# Substitutions in a minibinder for cellular retinoic acid-binding protein 1

The binder covers a patch of cellular retinoic acid-binding protein 1 formed mainly by a helix and a nearby loop. This surface mixes hydrophobic side chains with polar groups and a positively charged lysine.

The target sequence: MVEAFVGTWNLKQSDNFDEYMKELGVGFATRKVGNMTKPTTIISVDGDKVTLKTQSSFKSTEMNFKLGEEFDEVTADDRKVKSIVTIEDGKMIHKQKWDDKETTLMREVDGNKLLLTLTIGTITSKRHYEKAE

The starting binder, 88 residues long: SLKGLSPKEQPEEMVRQEFRQLLNDYHEDVKEEIKTPSIREFLLNEIKIIRYAVDRPEEYSVEQARFMVLSLAKKIEYYIDYEKKYLQ

Predicted structure:
Amino acid sequence: MVEAFVGTWNLKQSDNFDEYMKELGVGFATRKVGNMTKPTTIISVDGDKVTLKTQSSFKSTEMNFKLGEEFDEVTADDRKVKSIVTIEDGKMIHKQKWDDKETTLMREVDGNKLLLTLTIGTITSKRHYEKAE
Amino acid sequence: SLKGLSPKEQPEEMVRQEFRQLLNDYHEDVKEEIKTPSIREFLLNEIKIIRYAVDRPEEYSVEQARFMVLSLAKKIEYYIDYEKKYLQ
């Protein structure tokens, strides 16, 4: 159920994020911004509409979507992608496709912890969030 | 209305500290990666100007400082890409 993901989540730890961004084609200067940033992710639901916001010292983004329906997204690193978000086995799976490339953003919740797993090709990055009070 | 109830200054100063760290990192990157002396000195001077702005909240808002820092990031990326593509 999407309700498990609802809340305000703060990034606490990030593993291998530089390599993930490099594989996305993010330039080194922008990767330094990404590597030092500890964003807050805010997930909310209104009926069948999901809002996912990401806020940081440098940039903020917002997505509004329905599960299972493709939508257009402009990413924080300025890719224009086709996105779809589903829930599979209790995991929120966000797939982004652009040109002939694909990346997957998977979110899992366990109590007050949210694990974001980013996958592109053979590169995996894990970003650990905790629920705000 | 209670106009005196502003957010605490600590979150803004934490943001400014992040900008300072990024500027320190860029300073080292420019010294290492920009081979053309005039461009290197230009970017190093830009970093000094932006650091001054980051350190003066009474003159430069956090939004102004953010714009300056992010604009610098794009300049550094452009010039390093240019040198790799055309000069190396």
């Amino acid at each position: 159920m999407v309700e498990a993901f609802v809340g305000t989540w703060n990034l606490k730890q990030s593993d291998n994020f530089d390599e993930y961004m490099k594989e996305l084609g993010v330039g080194f200067a922008t990767r330094k911004v990404g590597n030092m940033t500890k964003p807050t992710t805010i997930i909310s639901v209104d009926g069948d509409k999901v809002t996912l916001k990401t806020q940081s010292s440098f940039k903020s983004t917002e997505m509004n979507f329905k599960l299972g329906e493709e939508f257009d997204e402009v990413t924080a690193d300025d890719r224009k992608v086709k996105s779809i978000v589903t829930i599979e086995d209790g995991k929120m799976i966000h797939k982004q496709k652009w040109d002939d490339k694909e990346t997957t953003l998977m979110r899992e919740v366990d109590g007050n912890k949210l694990l974001l797993t980013l996958t592109i090709g053979t590169i995996t990055s894990k970003r650990h969030y905790e629920k705000a009070e | 209305s209670l106009k005196g109830l502003s957010p605490k200054e600590q979150p803004e100063e934490m943001v400014r500290q992040e900008f300072r760290q990024l500027l320190n990192d860029y300073h080292e990157d420019v010294k290492e990666e920009i081979k053309t002396p005039s461009i290197r000195e230009f970017l190093l001077n830009e970093i000094k100007i932006i650091r001054y702005a980051v350190d003066r909240p009474e003159e430069y808002s956090v939004e102004q400082a953010r714009f300056m820092v992010l604009s610098l990031a794009k300049k550094i990326e452009y010039y390093i890409d240019y040198e790799k593509k055309y000069l190396q």

Every structure and outcome here is a computational prediction, and none comes from an assay. Each round alters the template, meaning the best design so far, and is judged against it. All substitutions are in the binder, which meets the target with its first and third helices.

## Round 1: Glu18 to Asp

What does a shorter acid do in the first helix?

Result: The modelled interface improves. Asp18 keeps the glutamate's hydrogen bond to target Ser57 and also nestles against target Ser57 and Phe58, so its shorter reach probably suits this loop. The variant becomes the template.

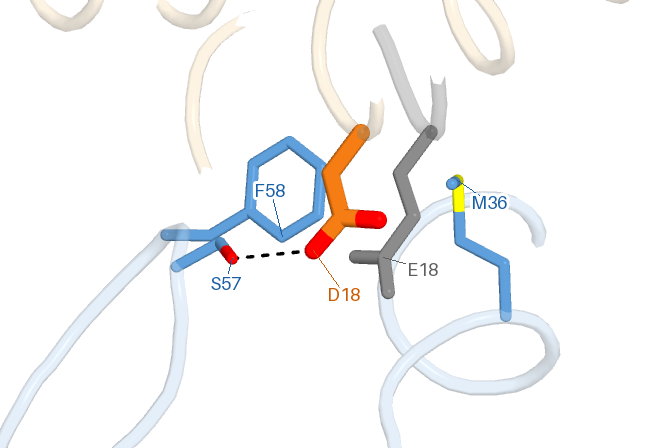
Glu18 to Asp, with the old side chain gray, the new one orange, and target Met36, Ser57 and Phe58 blue. Throughout, dashed lines are the polar contacts of just the one model drawn; some don't hold up in repeat predictions, and the text doesn't count them.

## Round 2: Arg66 to Thr

Can a small polar residue replace this third-helix arginine?

Result: The prediction is essentially level, and the template stays. Thr66 still touches target Phe58 but lacks arginine's hydrogen bond to the target's Ser57 backbone. The binder shifts: its Asp18 leaves the loop for target Met36, while its Leu70 and Ala73 reach target Val33 and Ala29, perhaps compensating.

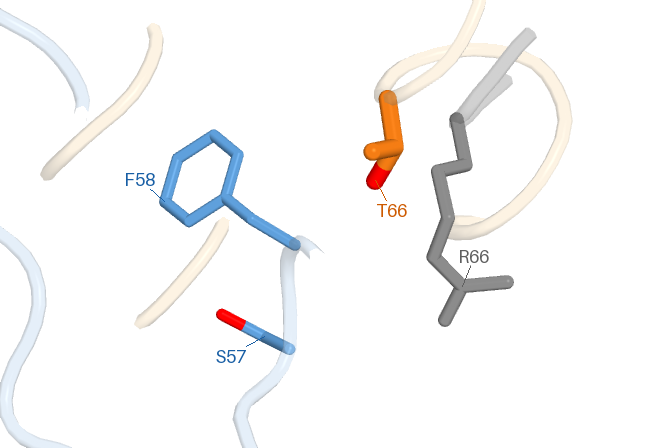
Arg66 to Thr, beside target Ser57 and Phe58.

## Round 3: Lys3 to Trp and Leu22 to Met

What happens with tryptophan in a loop and methionine in the first helix?

Result: A large predicted loss rules the pair out. Position 3 has no lasting target contact with either residue, and Met22 touches target Lys32, Val33, Met36 and Phe58, as leucine does. The contacts do not explain the drop.

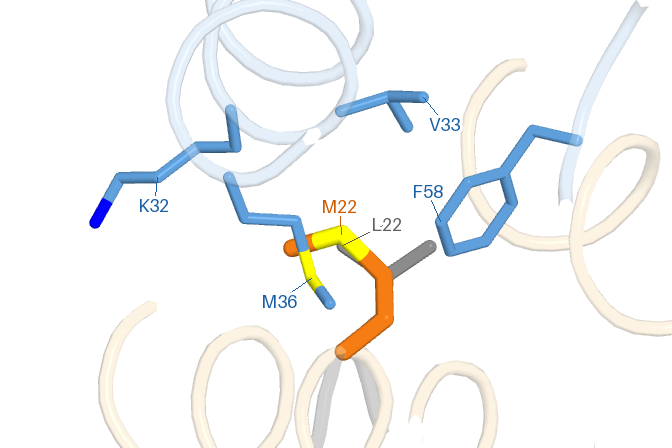
Leu22 to Met, among target Lys32, Val33, Met36 and Phe58.

## Round 4: Lys8 to Leu and Tyr26 to Lys

How does the first helix fare with one lysine removed and another added?

Result: The modelled interface deteriorates sharply, and the binder cannot be placed reliably. In the template, which stays, Lys8 makes no consistent contact, whereas Tyr26 lies against target Ala29 and Lys32 and hydrogen-bonds to the Ala29 backbone. Losing tyrosine is the likelier cause, though the pair cannot establish that.

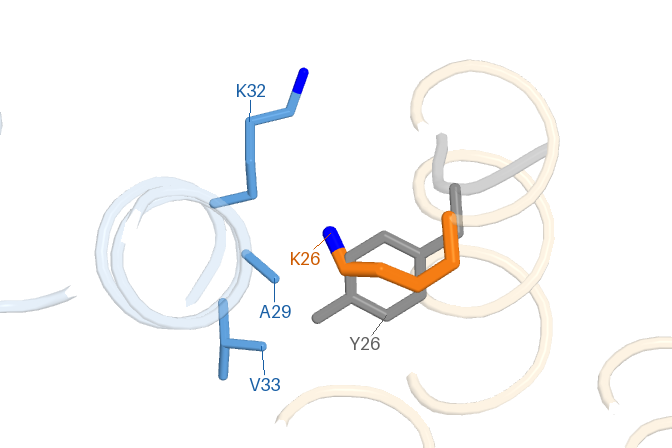
Tyr26 to Lys, near target Ala29, Lys32 and Val33.

## Round 5: Leu22 to Met and Tyr26 to Ser

What if methionine is paired with a small hydroxyl side chain one turn along?

Result: The predicted loss is large, and neither substitution is kept. Ser26, apparently too short, holds none of tyrosine's contacts, and Met22 lacks leucine's contact with target Val33. As the binder moves, its Lys74 meets target Ala29 and its Glu77 loses a hydrogen bond to the target's Thr30 backbone.

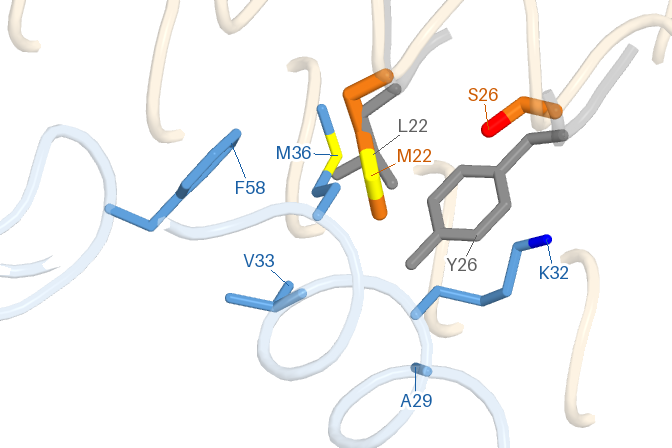
Leu22 to Met and Tyr26 to Ser, with target Ala29, Lys32, Val33, Met36 and Phe58.

## Round 6: Arg66 to Trp

Does a broad aromatic ring suit the position facing the target loop?

Result: The modelled interface deteriorates, so arginine stays. Trp66 touches target Val33, Ser57 and Phe58 but gives up the bond to the Ser57 backbone. The binder repositions, gaining contacts with the target helix while its Val15 and Asp18 let go of target Ser57. Threonine loses the same backbone bond without penalty, so tryptophan's bulk may be the trouble.

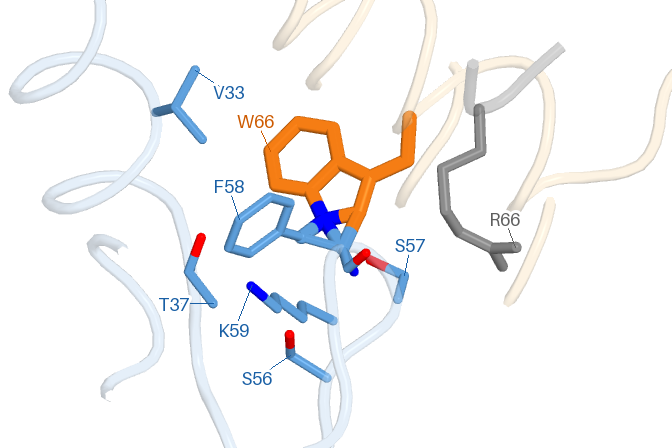
Arg66 to Trp, with target residues including Val33, Ser57 and Phe58.

## Round 7: Val69 to Ile and Glu77 to Tyr

How do two larger side chains affect the third helix?

Result: They bring a steep predicted loss, with no dependable placement, and are dropped. The template's Val69 only grazes target Phe58, but its Glu77 hydrogen-bonds to the backbone of target Ala29 and Thr30. Tyrosine may be unable to reproduce those bonds, although either substitution could contribute.

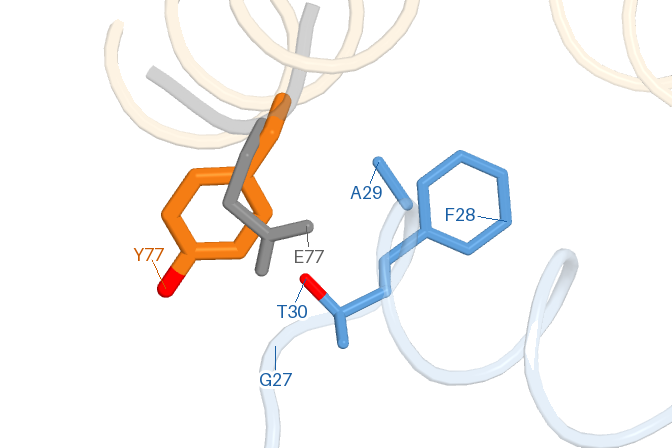
Glu77 to Tyr, beside target Gly27, Phe28, Ala29 and Thr30.

## Round 8: Pro7 to Lys

Does exchanging a rigid loop residue for a flexible, charged one matter?

Result: The modelled interface holds steady. Neither residue has a persistent target contact, which probably explains the indifference. The template keeps proline.

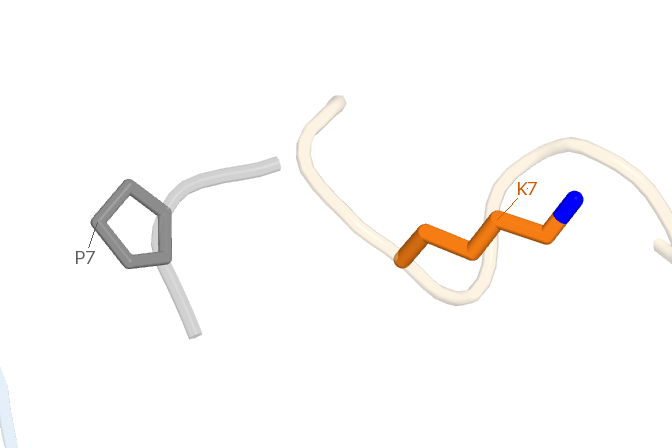
Pro7 to Lys, with the old binder laid onto the new pose and no target residue close enough to draw.

## Round 9: Val15 to Ile

What does an extra carbon do at this first-helix position?

Result: There is no clear predicted gain or loss. Both side chains rest against target Ser57, and the added carbon finds no new partner. Valine stays.

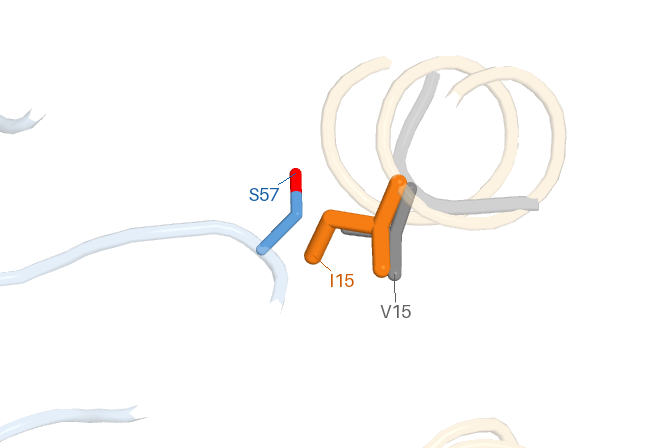
Val15 to Ile, next to target Ser57.

## Round 10: Leu22 to Met

How does methionine fare alone?

Result: The modelled interface deteriorates, and leucine is retained. Both residues contact target Lys32, Val33, Met36 and Phe58, so the difference may lie in leucine's branched, less flexible shape. The larger losses in rounds 3 and 5 suggest that Trp3 and Ser26 each add a cost alongside methionine.

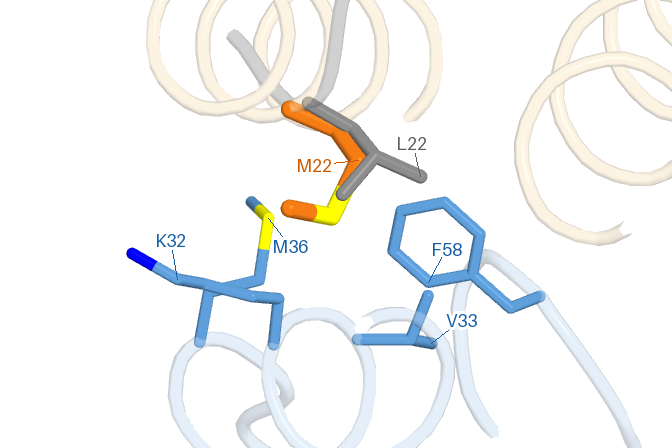
Leu22 to Met, facing target Lys32, Val33, Met36 and Phe58.

## Round 11: Asp29 to Lys and Glu77 to Leu

What follows from replacing an acid on each contacting helix?

Result: A heavy predicted loss leaves the binder's position uncertain, and the template stands. Binder Asp29 normally forms a salt bridge with target Lys32, which another lysine would be expected to repel. Leucine's side chain cannot make Glu77's hydrogen bonds. Either change could be responsible.

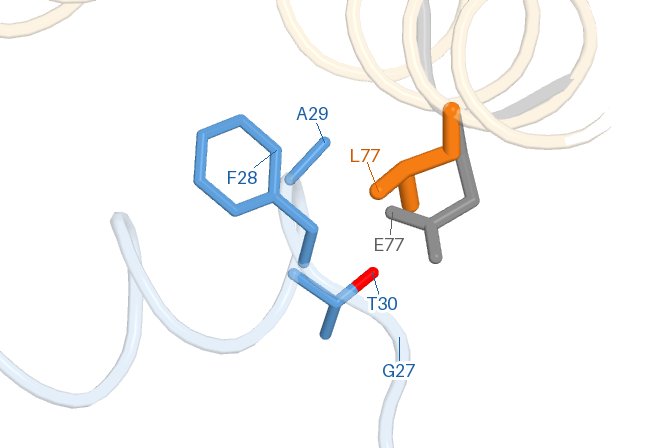
Glu77 to Leu, with the variant laid onto the earlier design's pose near target Gly27, Phe28, Ala29 and Thr30.

## Round 12: Glu77 to His

Can a polar ring take the acid's place?

Result: The modelled interface deteriorates severely, so glutamate remains. His77 touches only target Gly27, and the bonds to the backbone of target Ala29 and Thr30 disappear. A new contact between binder Ile76 and target Ala29 seems a poor replacement.

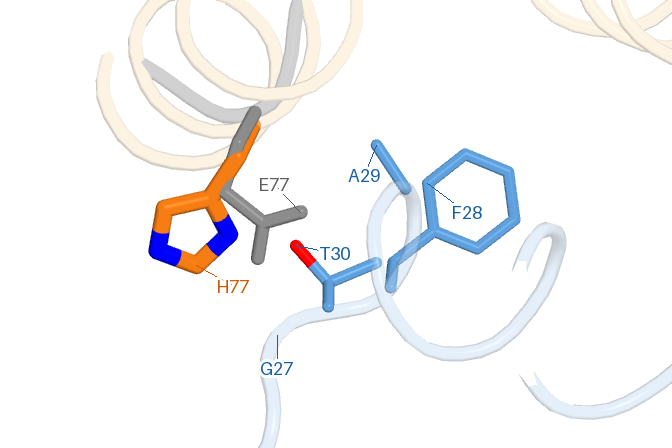
Glu77 to His, with target Gly27, Phe28, Ala29 and Thr30.

## Round 13: Asp25 to Ile and Ile49 to Arg

What about a hydrophobic residue in the first helix and a charge in the second?

Result: The pair yields a predicted gain and enters the template. Asp25 only brushes target Lys32, whereas Ile25 settles against it, plausibly along its hydrocarbon stem. Binder Ile76 also reaches target Ala29. Position 49 has no stable target contact before or after, but the credit cannot be assigned to either substitution alone.

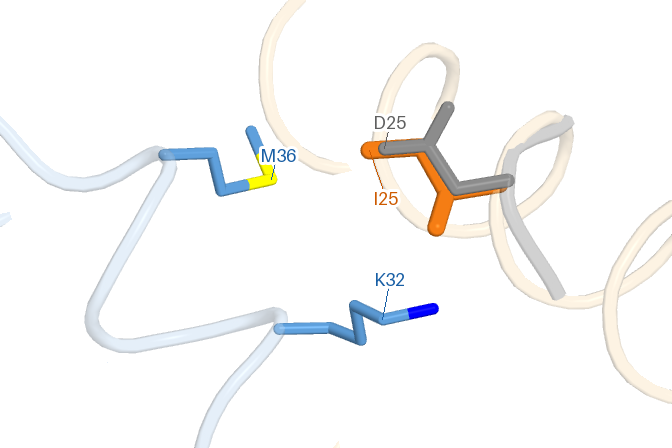
Asp25 to Ile, near target Lys32 and Met36.

## Round 14: Tyr26 to Phe

What happens when the ring loses its hydroxyl?

Result: The predicted loss is large, and tyrosine stays. Phe26 still touches target Ala29 but loses the hydrogen bond to its backbone and the contact with target Lys32. Binder Ile76 also leaves target Ala29, though binder Glu77 gains a bond to target Thr30. The hydroxyl appears to anchor the ring.

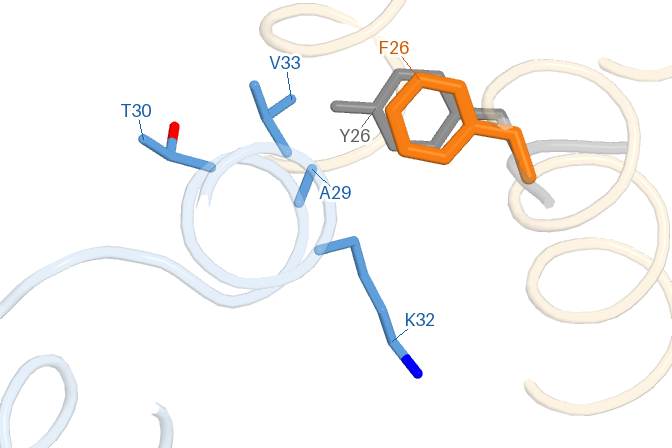
Tyr26 to Phe, beside target Ala29, Thr30, Lys32 and Val33.

## Round 15: Glu77 to Asp

How does the same charge fare on a shorter side chain?

Result: The modelled interface improves, and Asp77 joins the template. Like Glu77 in the preceding template, it hydrogen-bonds to the backbone of target Phe28, Ala29 and Thr30. It no longer leans on Phe28 but adds a bond to the Thr30 side chain. The start of a helix exposes backbone NH groups, and aspartate probably caps these more neatly.

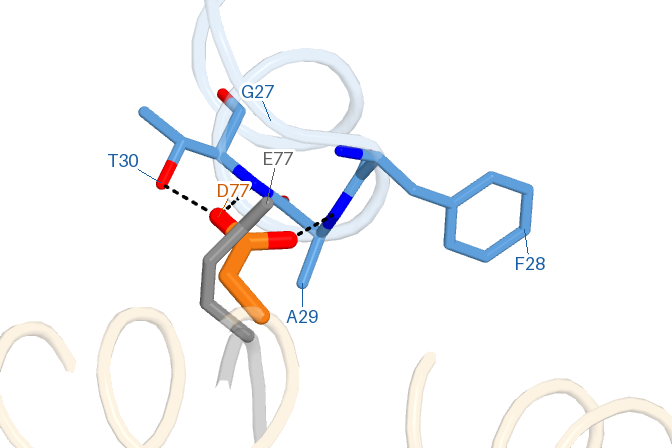
Glu77 to Asp, facing target Gly27, Phe28, Ala29 and Thr30.

## Round 16: Asp77 to Asn

Does a neutral amide of similar size behave differently?

Result: The modelled interface is about as good, and aspartate stays. Asn77 loses the bond to the target's Thr30 backbone but keeps the other contacts. Size and hydrogen-bond geometry therefore seem to matter more here than charge.

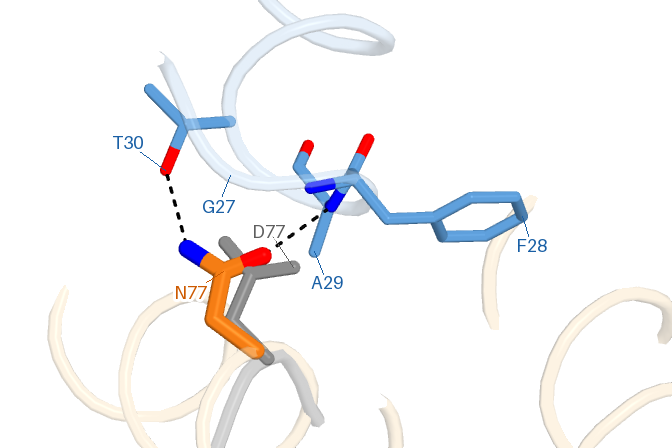
Asp77 to Asn, near target Gly27, Phe28, Ala29 and Thr30.

## The final template: Glu18 to Asp, Asp25 to Ile, Ile49 to Arg and Glu77 to Asp

The best design comes from round 15, with a confidently modelled interface and a large predicted gain over the start.

Its sequence: SLKGLSPKEQPEEMVRQDFRQLLNIYHEDVKEEIKTPSIREFLLNEIKRIRYAVDRPEEYSVEQARFMVLSLAKKIDYYIDYEKKYLQ

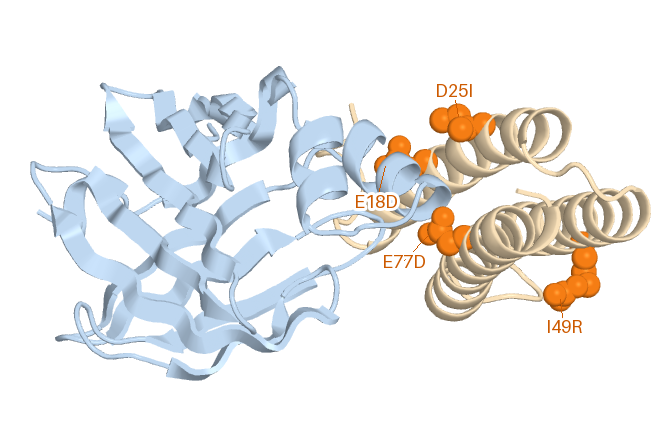
The whole final complex, with the target pale blue, the binder pale orange and side chains that differ from the start as orange spheres.

## What this target wants from a binder

The predictions favor well-placed hydrogen bonds at the start of the target helix, supplied by tyrosine at binder position 26 and aspartate or asparagine at 77. Between the target's helix and loop they favor leucine at binder position 22, and against the loop, aspartate at 18. Target Lys32 is met by a salt bridge from binder Asp29 and by binder Ile25, which is favored together with Arg49, although none of these is tested alone.

Binder positions 7 and 15 tolerate the substitutions tried, and 66 accepts arginine or threonine. The predictions argue against methionine at 22, tryptophan at 66, replacing Tyr26 even with phenylalanine, and side chains at 77 that give up the hydrogen bonds to the target backbone.